# A nanobody against Capnocytophaga sugar-phosphatase: interface review

## The starting design and how it sat

The starting design was a nanobody (VHH) modelled against a sugar-phosphatase from Capnocytophaga, which it contacted through all three CDRs and part of its framework.

Target sequence: MIKLIVSDMDGTLLNKNHELPKEFMQVFDLLQERKIYFCVASGRQYLSLLYYFEPIKNQIGFISENGAFVQINGKVVYESSIIPYHINQVLALWEKFPQLAIGLCGKEATYLLPTTPYAEEQVNIYHTKVVNIKDFSQIEDTIFQMTLFDPIGAKNHSFPTFSKLSQEGLKVTLSGVNWIDITNEGVNKGIAVNALQKELTISPEQTMVFGDYMNDLEMLRRATYSYAMKNAEPEVKEVASYVTEEDNDNNGVLKTIIEKLKISLVS

Starting nanobody: EVQLVESGGGLVQPGGSLTLSCAASGFTFSNYNMAWYRQAPGKKRELVAFILRDGITNYMDSVKGRFTISRDNAKNSVYLQMNSLRAEDTAVYYCAAVFEGQYDESWGQGTLVTVSS

Structure prediction before any mutation:
């Protein structure tokens, strides 16, 4: 019997316009009646997910920042914070690049250290809540990620220097033309699903998972009922046990849940 | 699928005014942060002004008090009112759209503004 459903957001639960299916709340309520946990998984910050789920935040699960933060029904299950030692290593490299912005991404905000006006403006456009700070000792939040904005372009300018931190237990990602993201090594959505399974005493045979992209592979391996979206990457379809009949633009996740659980919706 | 179409550029004398418009389609406009950039010949593209989905605005120092960014979510449009134009404002102006928390941006084709006597 399915007791936990975990769905990726972009390219999976959300359509191309970043919208939830209109049937979401109806299906969610039926899952709650059946005592089935529902969790969303994303690379996005927790704050960005609250855009969709604030009214039900204490009734739904969150896997945010690719698994660095895990919460279910208002209870924190797992956190992978960047320790001050590693923060200082990143800051030491950042001091060598006076044009770069650096932000520390926490649960409550992105905390921005002093930088050029141009770089600050760019971070404000891309990040949800930005709080200016003078040094990281002012932060009373848990920091899951560090982000760098390189106005020159990261790949051939700052990224080669920061990528060396991968030798120190950090994961350094070229996340955009001008953007570098730094997280702890080993953080992924699979570890997050495992943390939920342990917290809830739920087995892989009781777990249903949906994903579409390479960062979902570890998560898909944690569930017997693993679904690649119709629009998923080929490797994702190879790892998953099933492929959805519909893509993310045609409500593939909820239609699959309805079919598998034999749910009858009231029209 | 995101489409941005700028308009309203042209030739204007110093001290004059123009209103640039950017018509958006193919996405839920109200969920995006919007910005105007400009690129003068031989220079890098630079941010001129932005307006977040919640209405917060910001401007580069050289245009503060002269330019006003605004958005009309009902018309899926963002505007740049440019007053007291100077020769240094001559550039191709681009509209950009950014969904918060993603590092992808969508760009328009640009509209040319020429400030010259």
């Amino acid at each position: 019997m399915i007791k936990l459903i975990v769905s990726d957001m972009d390219g999976t639960l959300l359509n191309k316009n970043h919208e939830l299916p209109k049937e979401f709340m109806q299906v969610f309520d039926l899952l709650q009646e059946r005592k089935i946990y529902f969790c969303v998984a994303s690379g996005r910050q927790y704050l960005s997910l609250l855009y969709y789920f604030e009214p039900i935040k204490n009734q739904i699960g969150f896997i945010s920042e690719n698994g660095a933060f895990v919460q279910i029904n208002g209870k924190v299950v797992y956190e992978s914070s960047i320790i001050p030692y590693h923060i200082n290593q990143v800051l030491a490299l950042w001091e060598k690049f006076p044009q770069l912005a650096i932000g520390l991404c926490g649960k409550e905000a992105t905390y921005l250290l002093p930088t050029t006006p141009y770089a600050e403006e760019q971070v404000n456009i891309y990040h949800t809540k930005v709080v200016n700070i003078k040094d990281f000792s002012q932060i009373e939040d848990t920091i899951f990620q560090m982000t760098l904005f390189d106005p020159i372009g990261a790949k051939n300018h700052s990224f080669p220097t920061f990528s060396k931190l991968s030798q120190e237990g950090l994961k350094v990602t070229l996340s955009g033309v001008n953007w570098i993201d730094i997280t702890n090594e080993g953080v992924n959505k699979g570890i997050a699903v495992n943390a939920l399974q342990k917290e809830l005493t739920i087995s892989p045979e009781q777990t249903m998972v949906f994903g579409d992209y390479m960062n979902d592979l570890e998560m898909l391996r944690r569930a017997t009922y693993s679904y690649a979206m119709k629009n998923a990457e080929p490797e994702v379809k190879e790892v998953a046990s099933y492929v959805t009949e519909e893509d993310n633009d045609n409500n593939g996740v909820l239609k699959t849940i309805i079919e598998k659980l034999k749910i009858s919706l009231v029209s | 699928e995101v489409q941005l179409v700028e308009s309203g550029g042209g030739l204007v004398q110093p001290g004059g005014s123009l209103t640039l418009s950017c018509a958006a389609s193919g996405f839920t406009f109200s969920n995006y942060n919007m910005a105007w950039y400009r690129q003068a010949p031989g220079k890098k593209r630079e941010l001129v002004a932005f307006i977040l989905r919640d209405g917060i605005t910001n401007y580069m120092d050289s245009v503060k008090g002269r330019f006003t960014i605004s958005r009309d979510n009902a018309k899926n449009s963002v505007y740049l009112q440019m007053n007291s134009l100077r020769a240094e404002d001559t550039a191709v102006y681009y509209c950009a759209a950014v969904f918060e928390g993603q590092y992808d941006e969508s760009w328009g084709q640009g509209t040319l503004v020429t400030v010259s006597s």

All structures and binding effects here were computed, not measured, and may be mistaken. Residues are numbered sequentially along each chain, without an antibody numbering scheme.

The binder's Tyr37, Leu47, Phe50 and Val98 lay against a helical stretch of the target, from Glu121 to Tyr126. There, binder Asn33 hydrogen-bonded to the backbone of Ile125, and Gly101 and Glu105 bonded to Tyr126. CDR3 also reached target loops around His18 and Arg44, and its Tyr103 met the target's strands. In CDR1, Thr28 and Asn31 hydrogen-bonded to target Glu19 and Tyr51, respectively.

Each variant made one substitution in the template, meaning the best binder up to that point.

## Contacts across the three CDRs

Glu100Arg replaced a CDR3 glutamate that rested against target Thr128. The variant ranked far lower than the starting design and could not be placed reliably on the target. The reversed charge or the longer side chain may have been responsible.

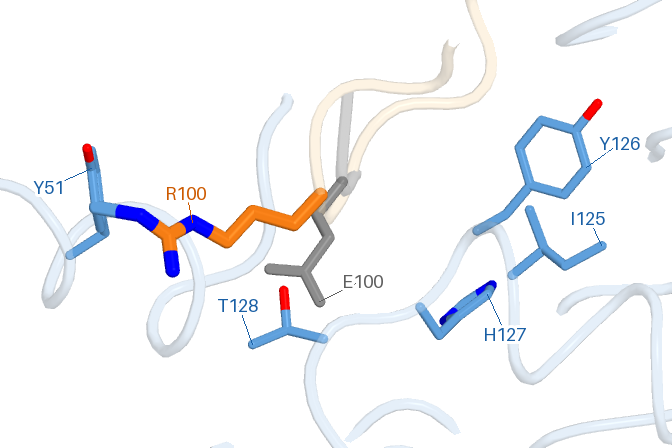
Glu100Arg near target Tyr51 and Ile125 to Thr128, with the old side chain gray, the new one orange and target residues blue. Throughout, dashed lines are the polar contacts of just the one model drawn; the text counts only contacts that most of the models share.

Leu52Asn changed a CDR2 leucine that only grazed target Asn124 and Ile125. It ranked lower, and its binding geometry was uncertain. So light a contact explains little, though leucine may have helped support CDR2.

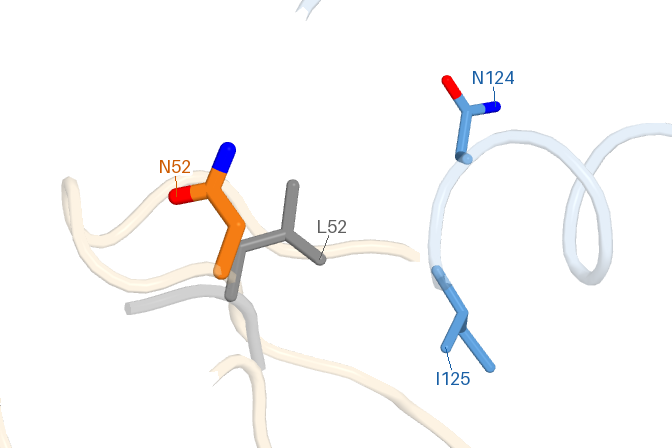
Leu52Asn beside target Asn124 and Ile125.

Gln102Leu exchanged a CDR3 glutamine that hydrogen-bonded to target Asp10. This substitution was predicted to stabilize the complex, and the variant became the template. Leucine lay against target His18 and Arg44, suggesting that packing there was worth more than the hydrogen bond.

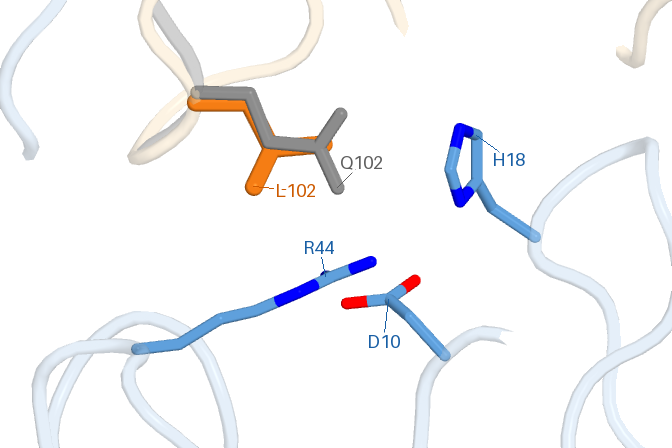
Gln102Leu with target Asp10, His18 and Arg44.

In CDR1, Phe27Thr replaced a ring that brushed target Asn17. The variant ranked lower. Threonine made no consistent target contact, and the nanobody sat differently. Phenylalanine here often supports the CDR1 fold, so the effect may have come through loop shape.

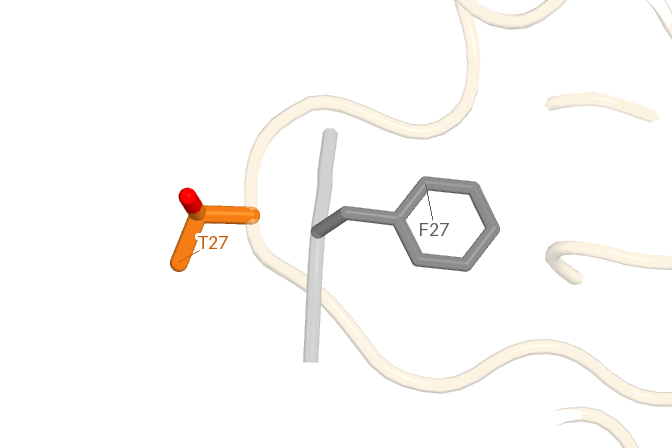
Phe27Thr, with the old binder laid onto the new pose and no target residue close enough to draw.

## CDR3 and CDR1 around the target's helix and strands

Glu100Pro again replaced the glutamate lying against target Thr128. It ranked higher and joined Leu102 in the template. Proline only skimmed target Tyr126 and Thr128, while binder Tyr103 lost its packing against His127 and Asp181 but kept its hydrogen bonds. The contacts did not explain the gain. Proline restricts the backbone and may have held CDR3 in a suitable shape.

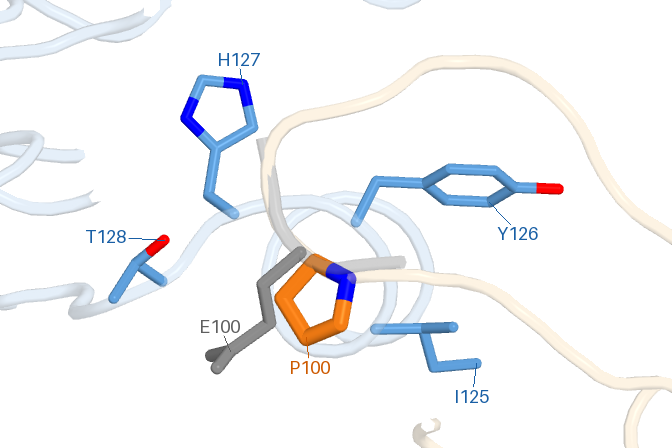
Glu100Pro alongside target Ile125 to Thr128.

Tyr103Ile altered a residue that lay against target Tyr126, Ser175 and Trp179 and hydrogen-bonded to His127, Thr147 and Asp181. The change was predicted to destabilize the complex severely. Isoleucine kept the same packing partners but none of the hydrogen bonds, which suggests that this site needed the reach and polar tip of tyrosine.

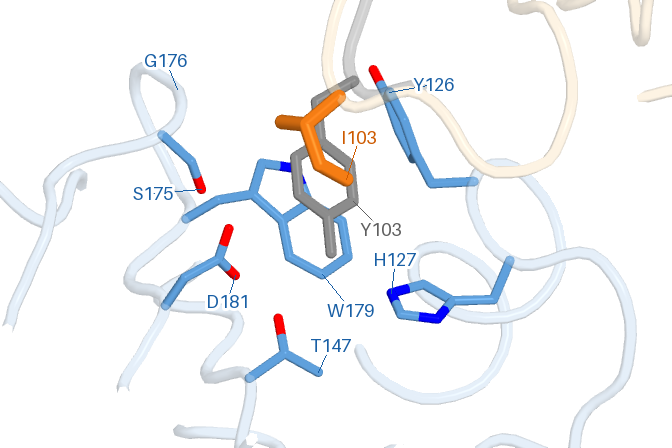
Tyr103Ile among target Tyr126, His127, Thr147, Ser175, Trp179 and Asp181.

Pro100Asn swapped the proline, in light contact with target Tyr126 and Thr128, for a small amide. This variant ranked far lower, with no dependable placement. Asparagine permits much more backbone motion, consistent with proline having helped through loop shape.

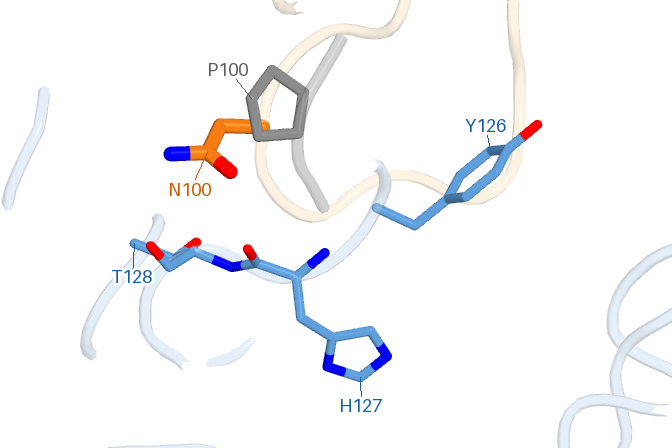
Pro100Asn near target Tyr126, His127 and Thr128.

Val98Ala shortened a side chain nestled against target Ile125 and Tyr126. Strong destabilization was predicted, and no clear binding mode emerged. Alanine was probably too small to cover this hydrophobic patch.

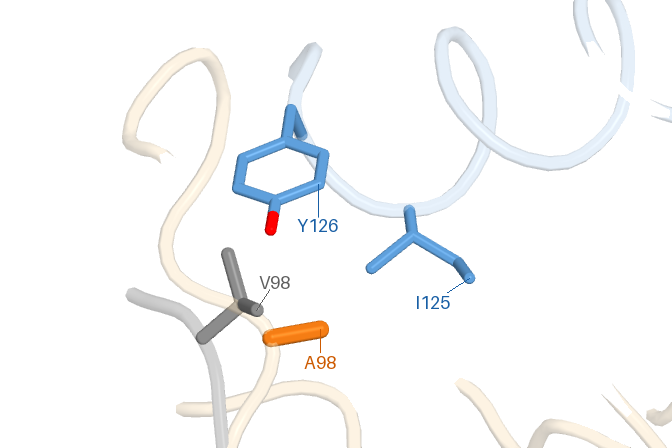
Val98Ala laid onto the template's pose, with target Ile125 and Tyr126.

Phe99Trp enlarged a ring that, in this template, contacted target His18 and Tyr51. The ranking was essentially unchanged, so phenylalanine stayed. Tryptophan kept both contacts and also reached Tyr52. The site apparently had room for the larger ring without rewarding it.

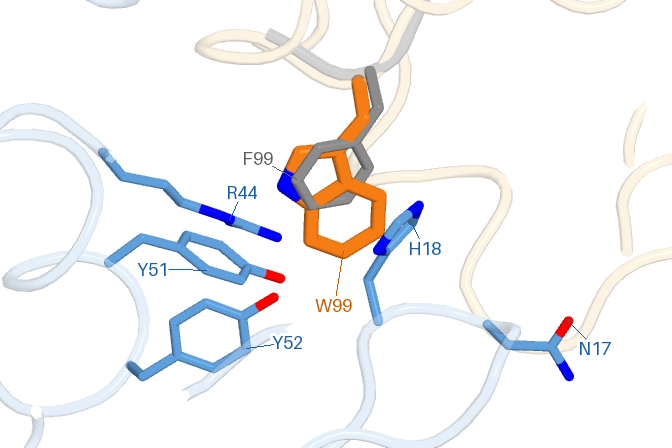
Phe99Trp among target Asn17, His18, Arg44, Tyr51 and Tyr52.

Asn33Tyr replaced the CDR1 amide that hydrogen-bonded to the backbone of target Ile125. It ranked far lower and left the nanobody's position in doubt. A bulky ring probably could neither fit so close to the helix nor reproduce the bond.

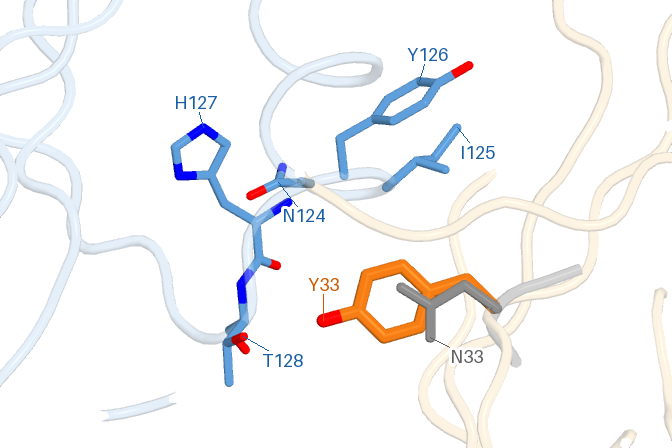
Asn33Tyr laid onto the template's pose, beside target Asn124 to Thr128.

Val98Pro put proline in place of the valine covering target Ile125 and Tyr126. The complex was predicted to be much less stable, and its geometry was unresolved. Proline lacks a backbone NH and may have distorted the base of CDR3. Together with the alanine result, this pointed to a need for valine's branched shape.

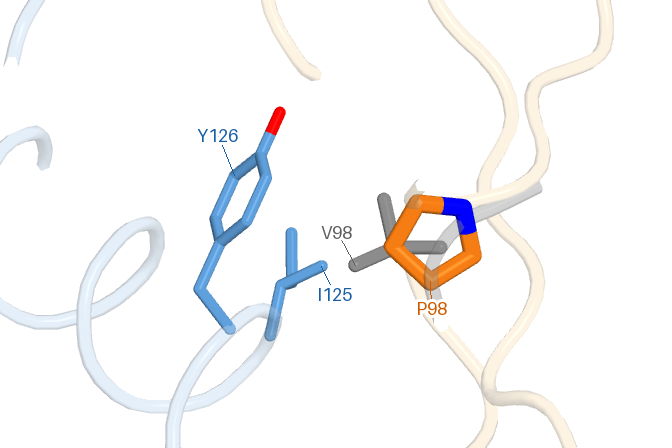
Val98Pro superposed on the template's pose, with target Ile125 and Tyr126.

Gly101Leu added a side chain where the binder's backbone hydrogen-bonded to that of target Tyr126. The variant ranked far lower and gave no trustworthy arrangement. Glycine likely allowed a close approach or a tight turn that leucine could not.

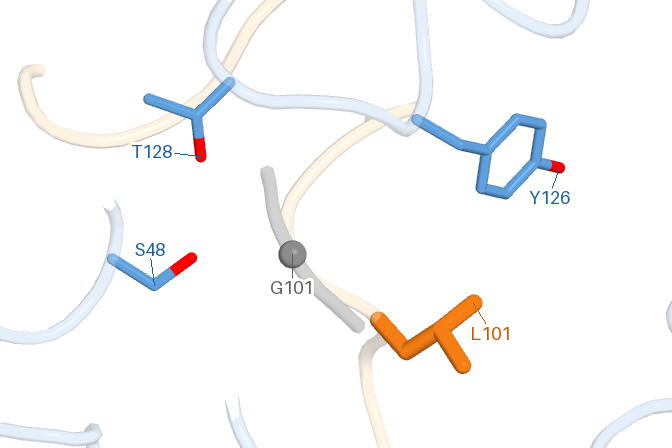
Gly101Leu laid onto the template's pose, near target Ser48, Tyr126 and Thr128.

Tyr103Asn substituted a short amide for the tyrosine that lay against target Tyr126, Ser175 and Trp179 and bonded to His127, Thr147 and Asp181. It was predicted to destabilize the complex greatly, and no contacts could be assigned with confidence. Given the isoleucine result, neither polarity nor hydrophobic bulk alone seemed sufficient.

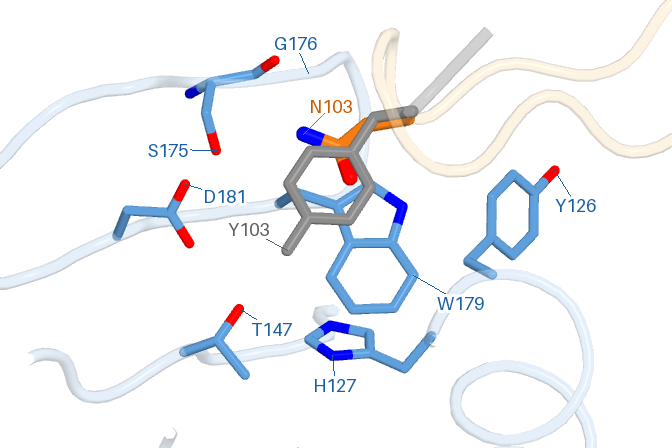
Tyr103Asn superposed on the template's pose, among target Tyr126, His127, Thr147, Ser175, Trp179 and Asp181.

## CDR3 at the target's His18 and Arg44 loops

Leu102Thr placed a smaller, polar residue where leucine met target His18 and Arg44. The variant ranked higher and became the template. Threonine kept the Arg44 contact, while binder Asp104 now touched and hydrogen-bonded to His18, and framework Met60 met target Tyr118. Binder Leu47 lost contact with Glu121, and Tyr103 lost its Tyr126 packing and His127 bond. Being shorter than glutamine or leucine, threonine may have made room for Asp104, though the wider shifts leave the cause uncertain.

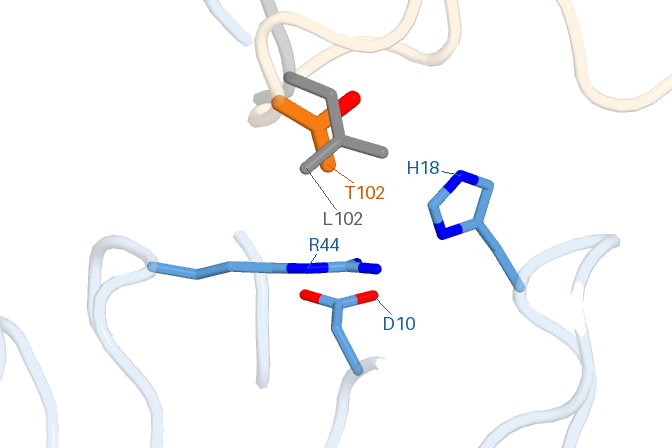
Leu102Thr with target Asp10, His18 and Arg44.

## The interface as a whole

The best design was Glu100Pro + Gln102Thr. It ranked far higher than the start, and its interface was predicted with moderate confidence.

Final nanobody: EVQLVESGGGLVQPGGSLTLSCAASGFTFSNYNMAWYRQAPGKKRELVAFILRDGITNYMDSVKGRFTISRDNAKNSVYLQMNSLRAEDTAVYYCAAVFPGTYDESWGQGTLVTVSS

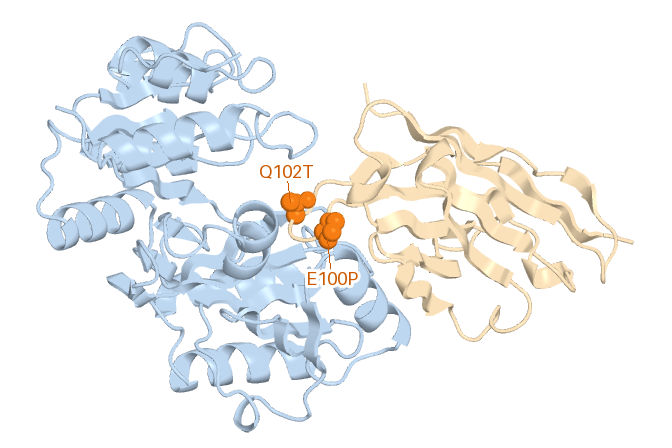
The final complex, with the target pale blue, the binder pale orange and side chains that differ from the start as orange spheres.

The predictions favored a close fit around target Ile125 and Tyr126, with a branched hydrophobic Val98, a compact hydrogen-bonding Asn33 and glycine at binder position 101. At the target's strands they favored Tyr103, whose ring and hydroxyl combined packing against Ser175 and Trp179 with bonds to Thr147 and Asp181. Among the residues tried, rigid proline was preferred at 100 and small threonine at 102, while either phenylalanine or tryptophan served at 99. The framework contacts with the helix were not tested by substitution.

The predictions argued against added bulk at binder positions 33 and 101, alanine or proline at 98, arginine or asparagine at 100, and shorter, nonaromatic residues at 103. Small polar replacements for Phe27 and Leu52 were also disfavored, even though both residues had touched the target only lightly.